The starting design is a 119-residue nanobody that sits against the C-terminal part of a DUF559 domain-containing protein from Actinomycetota.

Target sequence: MSALRRRDNVPELAVRRRLHARGLRYRVTWPVPGQRRRTIDIAFTRARVAVYIDGCFWHGCPLHGTMPRSNTAWWEAKLSANRARDASVTSQLEELGWTVMRFWEHESPDAVAERIYAVVCAPAM

Starting nanobody: QLQLVESGGGLVQPGGSLRLSCEASGFTVSRKLMYWYRQAPGKQRELVAFILPQGRTYYADSVKGRFTISRDNAKNTVYLQMNSLRPEDTAIYYCAKNILVGGGQEQYWGKGTPVTVSS

Structure prediction before any mutation:
């Protein structure tokens, strides 16, 4: 039970519920091609759309991110490394033909799901 | 250095046509989700169209069947062909792409190109 819910991400689940209610099928925690230790939060494998819902603390949200008072240099390095990793993963996915969308956990799940739906369901020309 | 430069706007009569261009530098348009937005005076910016790396496209209901988004990868340029123009299409048109900001994304915008549809 706990292994299947290793990351109880309420904002991600809220977005996923809305995507599911719209009839979309997706994979969760999907491996990034060529990176063994990196995953996509919500993956649409046929449409090649990769979606991330980023936690405000761990990803340095401008509105809600806070710098811990102790060990400030360590925390700055940690946030910088997370940002560099996010950029690297995004670039690699885009080179493989994926469209990458990233959202903050504080964004409205209705608005996020609407934007994802528009991209995933965009018709072929 | 990232740059988006829109051009091709102008004054046109109702029923006329314009082709907007968005020339990109600092990245390759073929690998990005690229957008056109517009903003009429006193209104919020609204999505007009977008194109995915695979070539799939989206159009707002108000422009479906009249506007076509496309790109020329050799010129690193995105286009918006606007046909059967109406006065309500009057707006400043912006090309946009997503950029990463602290783990989330924001949209980077060009300066815009004004379009006026009037008799």
């Amino acid at each position: 039970m706990s292994a299947l819910r290793r990351r109880d991400n309420v904002p991600e689940l809220a977005v996923r519920r809305r995507l599911h209610a719209r009839g979309l099928r997706y994979r969760v925690t999907w491996p990034v091609p060529g990176q063994r230790r990196r995953t996509i939060d919500i993956a649409f494998t046929r449409a090649r759309v990769a979606v991330y819902i980023d936690g405000c603390f761990w990803h340095g949200c401008p509105l809600h991110g806070t710098m811990p008072r102790s060990n400030t240099a360590w925390w700055e390095a940690k946030l910088s490394a997370n940002r560099a990793r996010d950029a690297s993963v995004t670039s690699q996915l885009e080179e493989l033909g994926w469209t990458v969308m990233r959202f903050w956990e504080h964004e409205s799940p209705d608005a996020v799901a609407e934007r994802i739906y528009a991209v995933v369901c965009a018709p072929a020309m | 250095q990232l740059q988006l430069v829109e051009s091709g706007g102008g004054l046109v009569q109702p029923g006329g046509s314009l082709r907007l261009s968005c020339e990109a530098s600092g990245f390759t348009v073929s690998r990005k989700l690229m957008y056109w937005y517009r903003q009429a005076p006193g209104k919020q910016r609204e999505l007009v169209a977008f194109i995915l790396p695979q070539g799939r496209t989206y159009y707002a209901d108000s422009v479906k069947g009249r506007f076509t988004i496309s790109r020329d990868n050799a010129k690193n340029t995105v286009y918006l062909q606007m046909n059967s123009l109406r006065p309500e299409d009057t707006a400043i048109y912006y090309c946009a792409k997503n950029i990463l900001v602290g783990g989330g994304q924001e949209q980077y915008w060009g300066k815009g190109t004004p379009v006026t549809v009037s008799s």

Numbering runs sequentially along each chain. The binder's CDR1 forms salt bridges with target Glu94 and Glu95, CDR2 covers the last helix and the tail beyond it, and CDR3 meets the strand around target Arg102. All structures and effects are computed, not measured, each effect resting on how a model rates the predicted interface. Each step alters the template, meaning the best design so far.

## Step 1: Y59D/Q105N

Binder Tyr59 has no steady contact, while Gln105 lies against target Met101 and Arg102 and hydrogen-bonds to the latter's backbone. The binder bearing Y59D/Q105N is predicted to engage the target less tightly than the template does. No reliable pose emerges; the shorter asparagine may fall short of the strand, though the added charge could also matter.

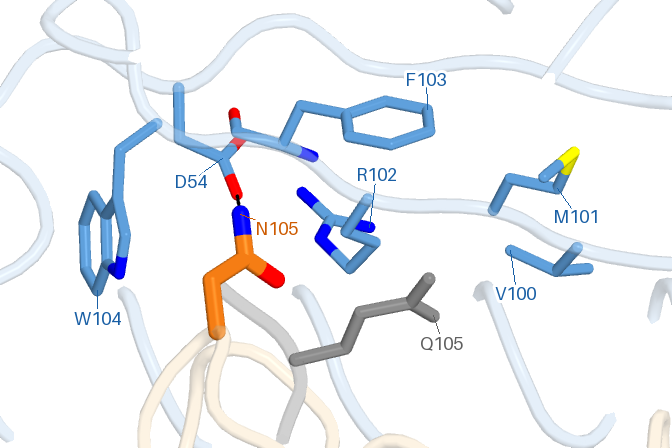
Q105N near target Met101 and Arg102, with the old side chain gray, the new one orange and target residues blue. Here and below, any dashes link polar atoms that lie close in one sampled model; the text counts only contacts that most of the models share.

## Step 2: L33Y/R56T/Y58M

Binder Leu33 touches target Thr99 and Val119, and Tyr58 touches target Ala118. Binder Arg56 lies along the tail, hydrogen-bonding to the target backbone at Ala47, Val120 and Ala122. L33Y/R56T/Y58M is predicted to be a large setback. The pose is uncertain, but threonine probably cannot span arginine's partners.

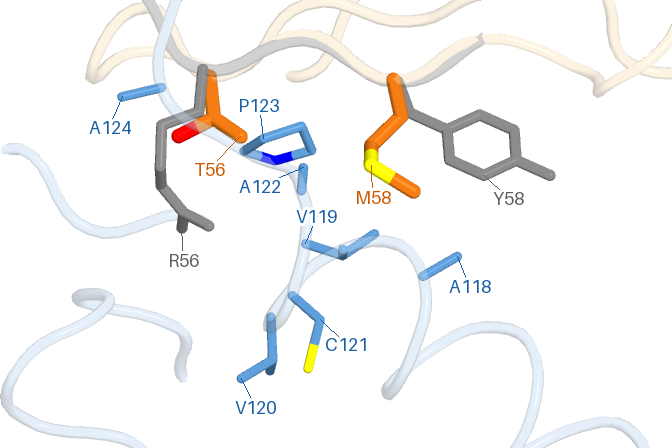
R56T/Y58M laid onto the template's pose, beside target Ala118 through Ala124.

## Step 3: F50H

Binder Phe50 covers target Ala118, Val119 and Ala122. Under F50H, predicted binding is worse. The variant cannot be placed confidently, but a polar imidazole plausibly suits this nonpolar patch less well than a phenyl ring.

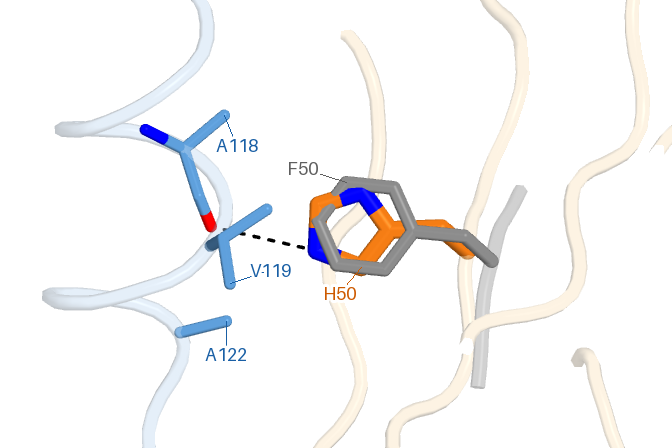
F50H beside target Ala118, Val119 and Ala122.

## Step 4: R31F/R56T/Y58L

Binder Arg31 forms a salt bridge with target Glu95, while Arg56 holds the target's tail and Tyr58 its last helix. Engineered into the template, R31F/R56T/Y58L greatly loosens modelled binding. No dependable pose results. Losing the polar contacts of two arginines is a possible cause.

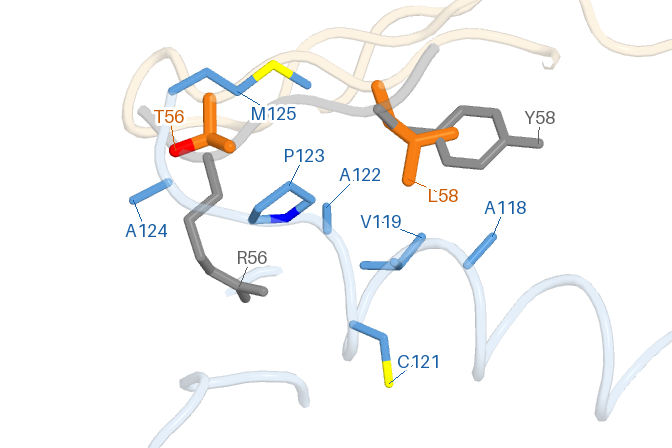
R56T/Y58L near target Ala118 and Ala122 through Met125.

## Step 5: G55R/R56S

Binder Gly55 grazes target Met125, next to where Arg56 grips the target backbone. The binder bearing G55R/R56S is expected to engage far less tightly than the template. Its placement is unresolved, but an arginine one position earlier apparently cannot stand in for the original.

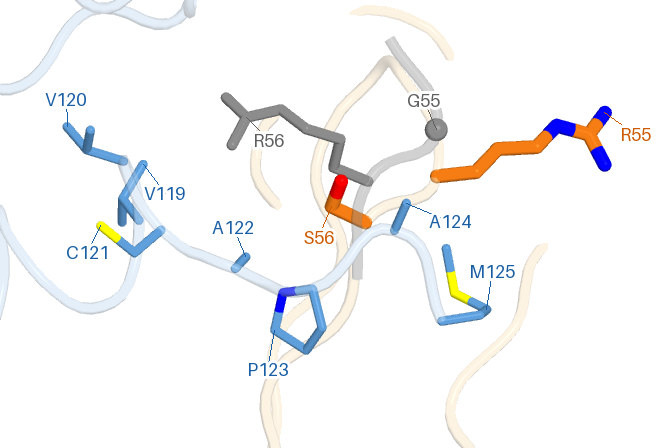
G55R/R56S beside target Val119 through Met125.

## Step 6: R56H/T57A/G104I

Alongside Arg56, binder Thr57 pairs its backbone with target Pro123 and rests on Met125. Binder Gly104 brushes target Asp54 and Trp104. R56H/T57A/G104I is computed to be a large setback. The new contacts are uncertain; shortening two tail-binding side chains may hurt, as may stiffening CDR3.

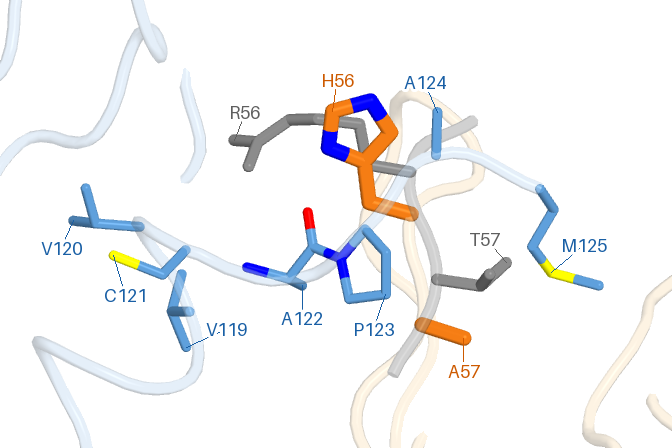
R56H/T57A near target Ala122, Pro123 and Met125.

## Step 7: F50I/G102S/Q105Y

In the binder, Phe50 covers the nonpolar patch, Gln105 meets the target strand, and Gly102 skims target His59 to Cys61, Arg83 and Trp104. Under F50I/G102S/Q105Y, predicted binding is far worse. Without a trustworthy pose, reduced cover of the patch and crowding around CDR3 remain conjectures.

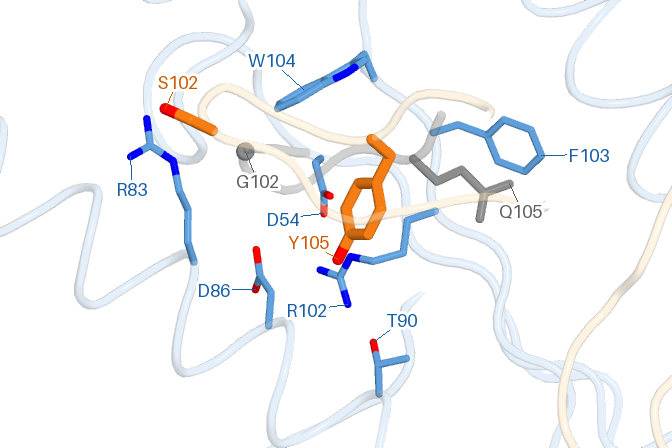
G102S/Q105Y among target Arg83, Arg102 and Trp104.

## Step 8: K32D/Q54I/G102F

Binder Lys32 forms a salt bridge with target Glu94, and Gln54 hydrogen-bonds to the backbone of target Gly97. Binder Gly102 makes only glancing contact. Engineered into the template, K32D/Q54I/G102F sharply loosens predicted binding. The pose is unsettled, but aspartate facing glutamate would probably turn attraction into repulsion, and isoleucine's side chain cannot hydrogen-bond.

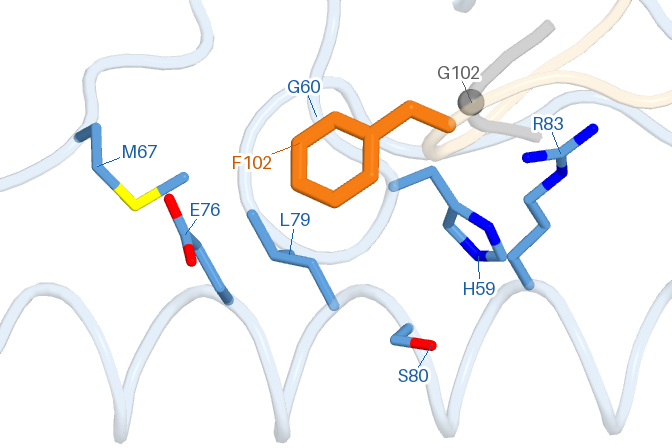
G102F near target His59, Gly60 and Arg83.

## Step 9: L33I

Binder Leu33 sits against target Thr99 and Val119. The binder bearing L33I is predicted to engage less tightly than the template, and has no clear pose. Since the two residues are isomers, shape probably matters: isoleucine branches closer to the backbone.

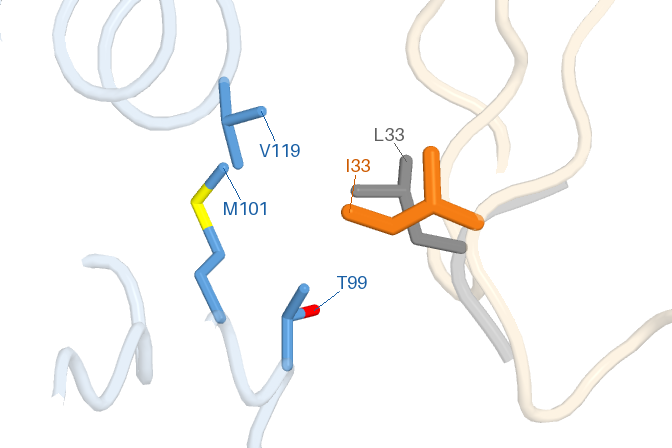
L33I beside target Thr99, Met101 and Val119.

## Step 10: L52N

Binder Leu52 leans on target Val119. L52N is likely a setback, by prediction. No firm contacts can be assigned, but an amide may be costly to strip of water beside a valine side chain that offers no hydrogen bond.

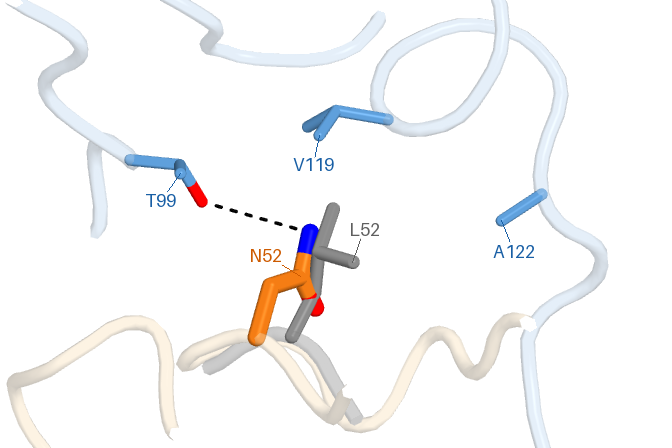
L52N near target Thr99, Val119 and Ala122.

## Step 11: Q105M

The amide of binder Gln105 bonds to the backbone of target Arg102. Under Q105M, modelled binding is worse, and the pose is doubtful. Methionine has similar reach but no amide, suggesting that polarity counts here.

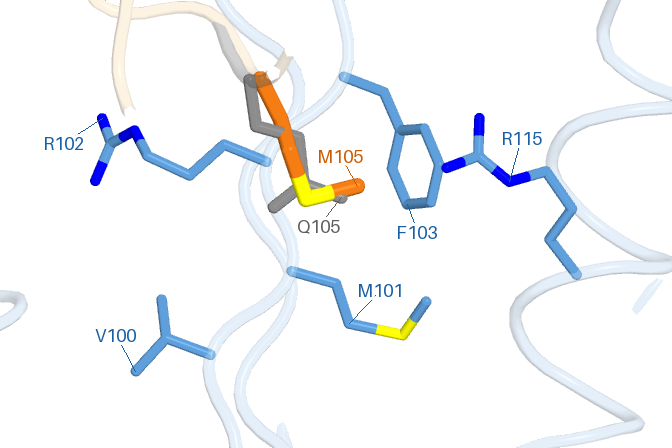
Q105M beside target Met101, Arg102 and Phe103.

## Step 12: L52T/G55M/N98D

Binder Leu52 touches target Val119, Gly55 just reaches target Met125, and binder Asn98 has no steady partner. Engineered into the template, L52T/G55M/N98D tightens predicted binding, and all three swaps are carried forward.

Binder Met55 lies against target Met125 and pairs with it backbone to backbone, while binder Asp98 forms a salt bridge with target Arg115. Binder Thr52 makes no lasting contact. A longer hold on the tail and a new charge pair plausibly outweigh the lost leucine contact, though no single swap can be credited.

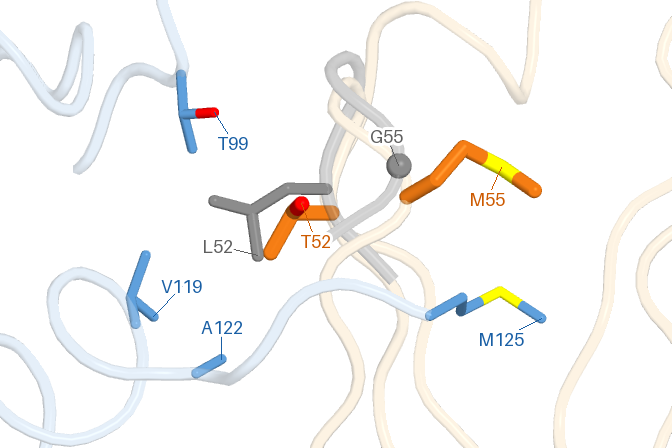
L52T/G55M near target Val119 and Met125.

## Step 13: L33D/Y35L/F50Y

In the new template, Leu33 contacts target Thr99, Met101 and Val119, Tyr35 hydrogen-bonds to target Arg115, and Phe50 still covers the nonpolar patch. The binder bearing L33D/Y35L/F50Y is expected to engage far less tightly than the template. It finds no convincing pose. Burying a carboxylate is a likely penalty, perhaps compounded by the lost hydrogen bond.

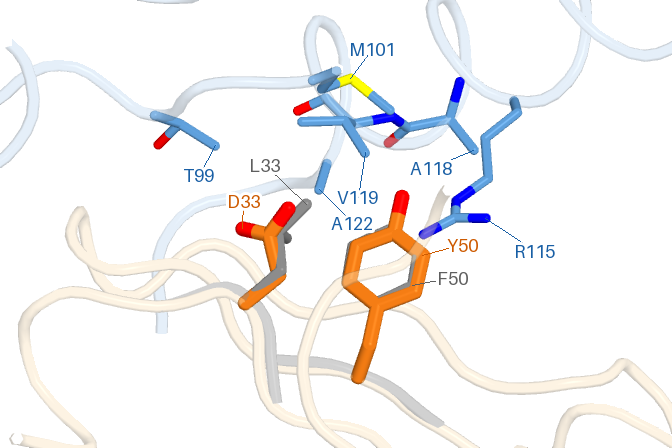
L33D/F50Y laid onto the template's pose, near target Thr99, Ala118 and Val119.

## Step 14: T57V

Binder Thr57 pairs its backbone with target Pro123 and rests on Met125. T57V is predicted to be an improvement and joins the template. Both contacts persist. Valine keeps threonine's branched shape but replaces its hydroxyl with a methyl, probably a better neighbor for methionine.

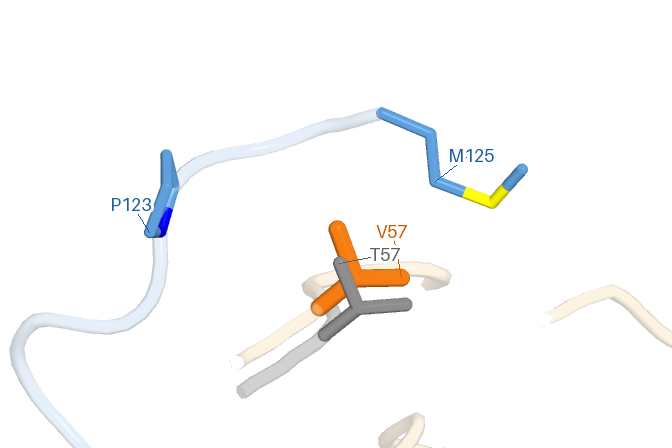
T57V beside target Pro123 and Met125.

## Step 15: Q54N/L100Y

Binder Gln54 hydrogen-bonds to target Thr99 and the Gly97 backbone, while binder Leu100 touches target Thr90, Val100 and Arg102. Under Q54N/L100Y, predicted binding is better, and the template takes both swaps.

Binder Asn54 bonds to the backbone of target Ala47, a residue that binder Arg56 now also rests against. Binder Tyr100 lies on target Met101 and Arg102. Meanwhile binder Leu33 leaves target Val119, and binder Gly102 and Gly103 lose backbone hydrogen bonds to target Arg102 and Asp54, respectively. The loops seem to settle into a better overall fit, for which either swap may be responsible.

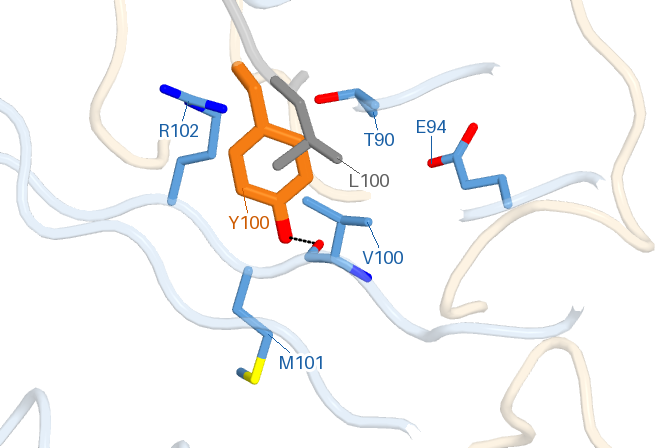
L100Y near target Thr90, Met101 and Arg102.

## Step 16: R31N/G103F

Binder Arg31 rests on target Glu95, and the backbone of binder Gly103 bonds to target Trp104. Engineered into the template, R31N/G103F greatly loosens computed binding. Binder Asn31 only grazes target Glu94, the new phenylalanine merely brushes target Pro62 and Trp104, and binder Arg56 slips off target Ala47. Asparagine probably lacks the reach and charge for the acidic site, and the backbone bond may depend on glycine's flexibility.

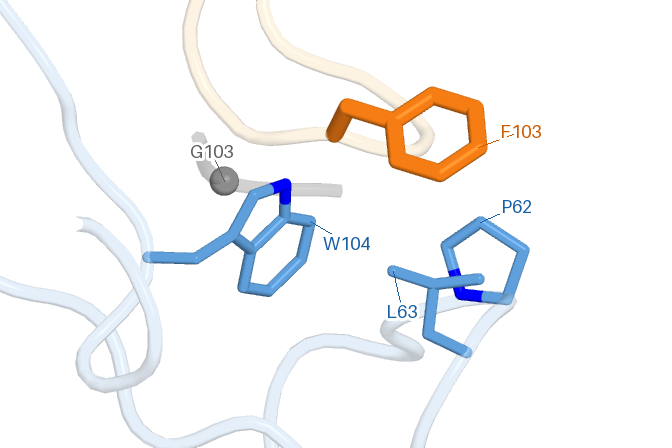
G103F near target Pro62, Leu63 and Trp104, with the old binder laid onto the new pose.

## Step 17: R56H/G104W

Binder Arg56 touches target Ala47, Ala122 and Pro123, bonding to the Ala122 backbone. Binder Gly104 skims target Asp54 and Arg102 to Trp104. The binder bearing R56H/G104W is predicted to engage less tightly than the template.

Binder His56 stays on the tail, bonding to the backbones of target Ala122 and Ala124, and the new tryptophan lies against target Leu63, His106 and Glu107. These contacts do not readily explain the decline, although losing target Ala47 may contribute.

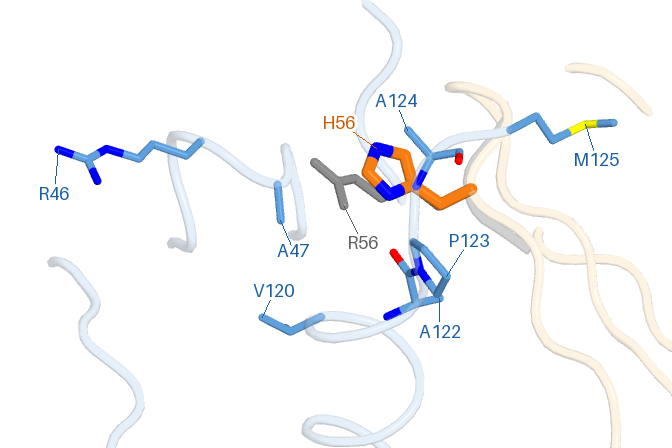
R56H near target Ala47, Ala122 and Ala124.

## What the target favors

The best design carries L52T/Q54N/G55M/T57V/N98D/L100Y. It is predicted to bind far better than the starting design, with moderate confidence in the modelled interface.

Final nanobody: QLQLVESGGGLVQPGGSLRLSCEASGFTVSRKLMYWYRQAPGKQRELVAFITPNMRVYYADSVKGRFTISRDNAKNTVYLQMNSLRPEDTAIYYCAKDIYVGGGQEQYWGKGTPVTVSS

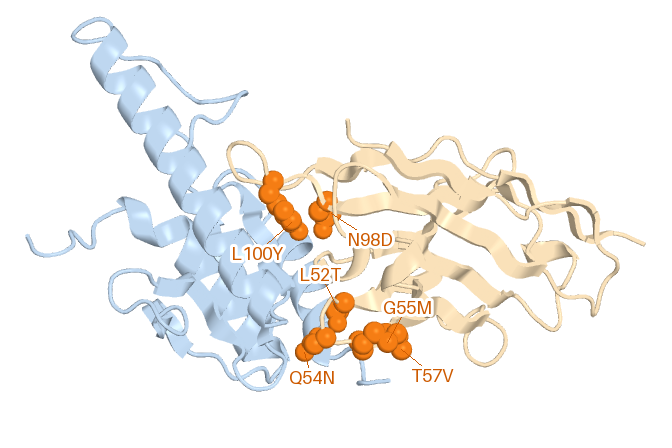
The final complex, with the target pale blue, the binder pale orange and side chains that differ from the start as orange spheres.

The predictions favor a CDR2 that pairs its backbone with the target's tail and offers nonpolar side chains, Met55 and Val57, to target Met125. Only the valine's benefit is shown in isolation. Binder Arg56 spans target Ala47 and the tail, with Asn54 bonding nearby, and every variant lacking this arginine fares worse, though each carries other swaps too. The target surface from Thr99 across to Ala118 and Val119 favors the binder's Leu33 and Phe50.

Around this core, the favored binder keeps positive Arg31 and Lys32 facing the target's glutamates and sets negative Asp98 opposite target Arg115. Along the target strand it offers aromatic Tyr100, flexible Gly103 and polar Gln105. The predictions argue against isoleucine at binder position 33, histidine at 50, asparagine at 52 and methionine at 105. On the weaker evidence of combined swaps, they also discourage removing CDR1's positive charges or replacing the binder's glycines at 102 to 104.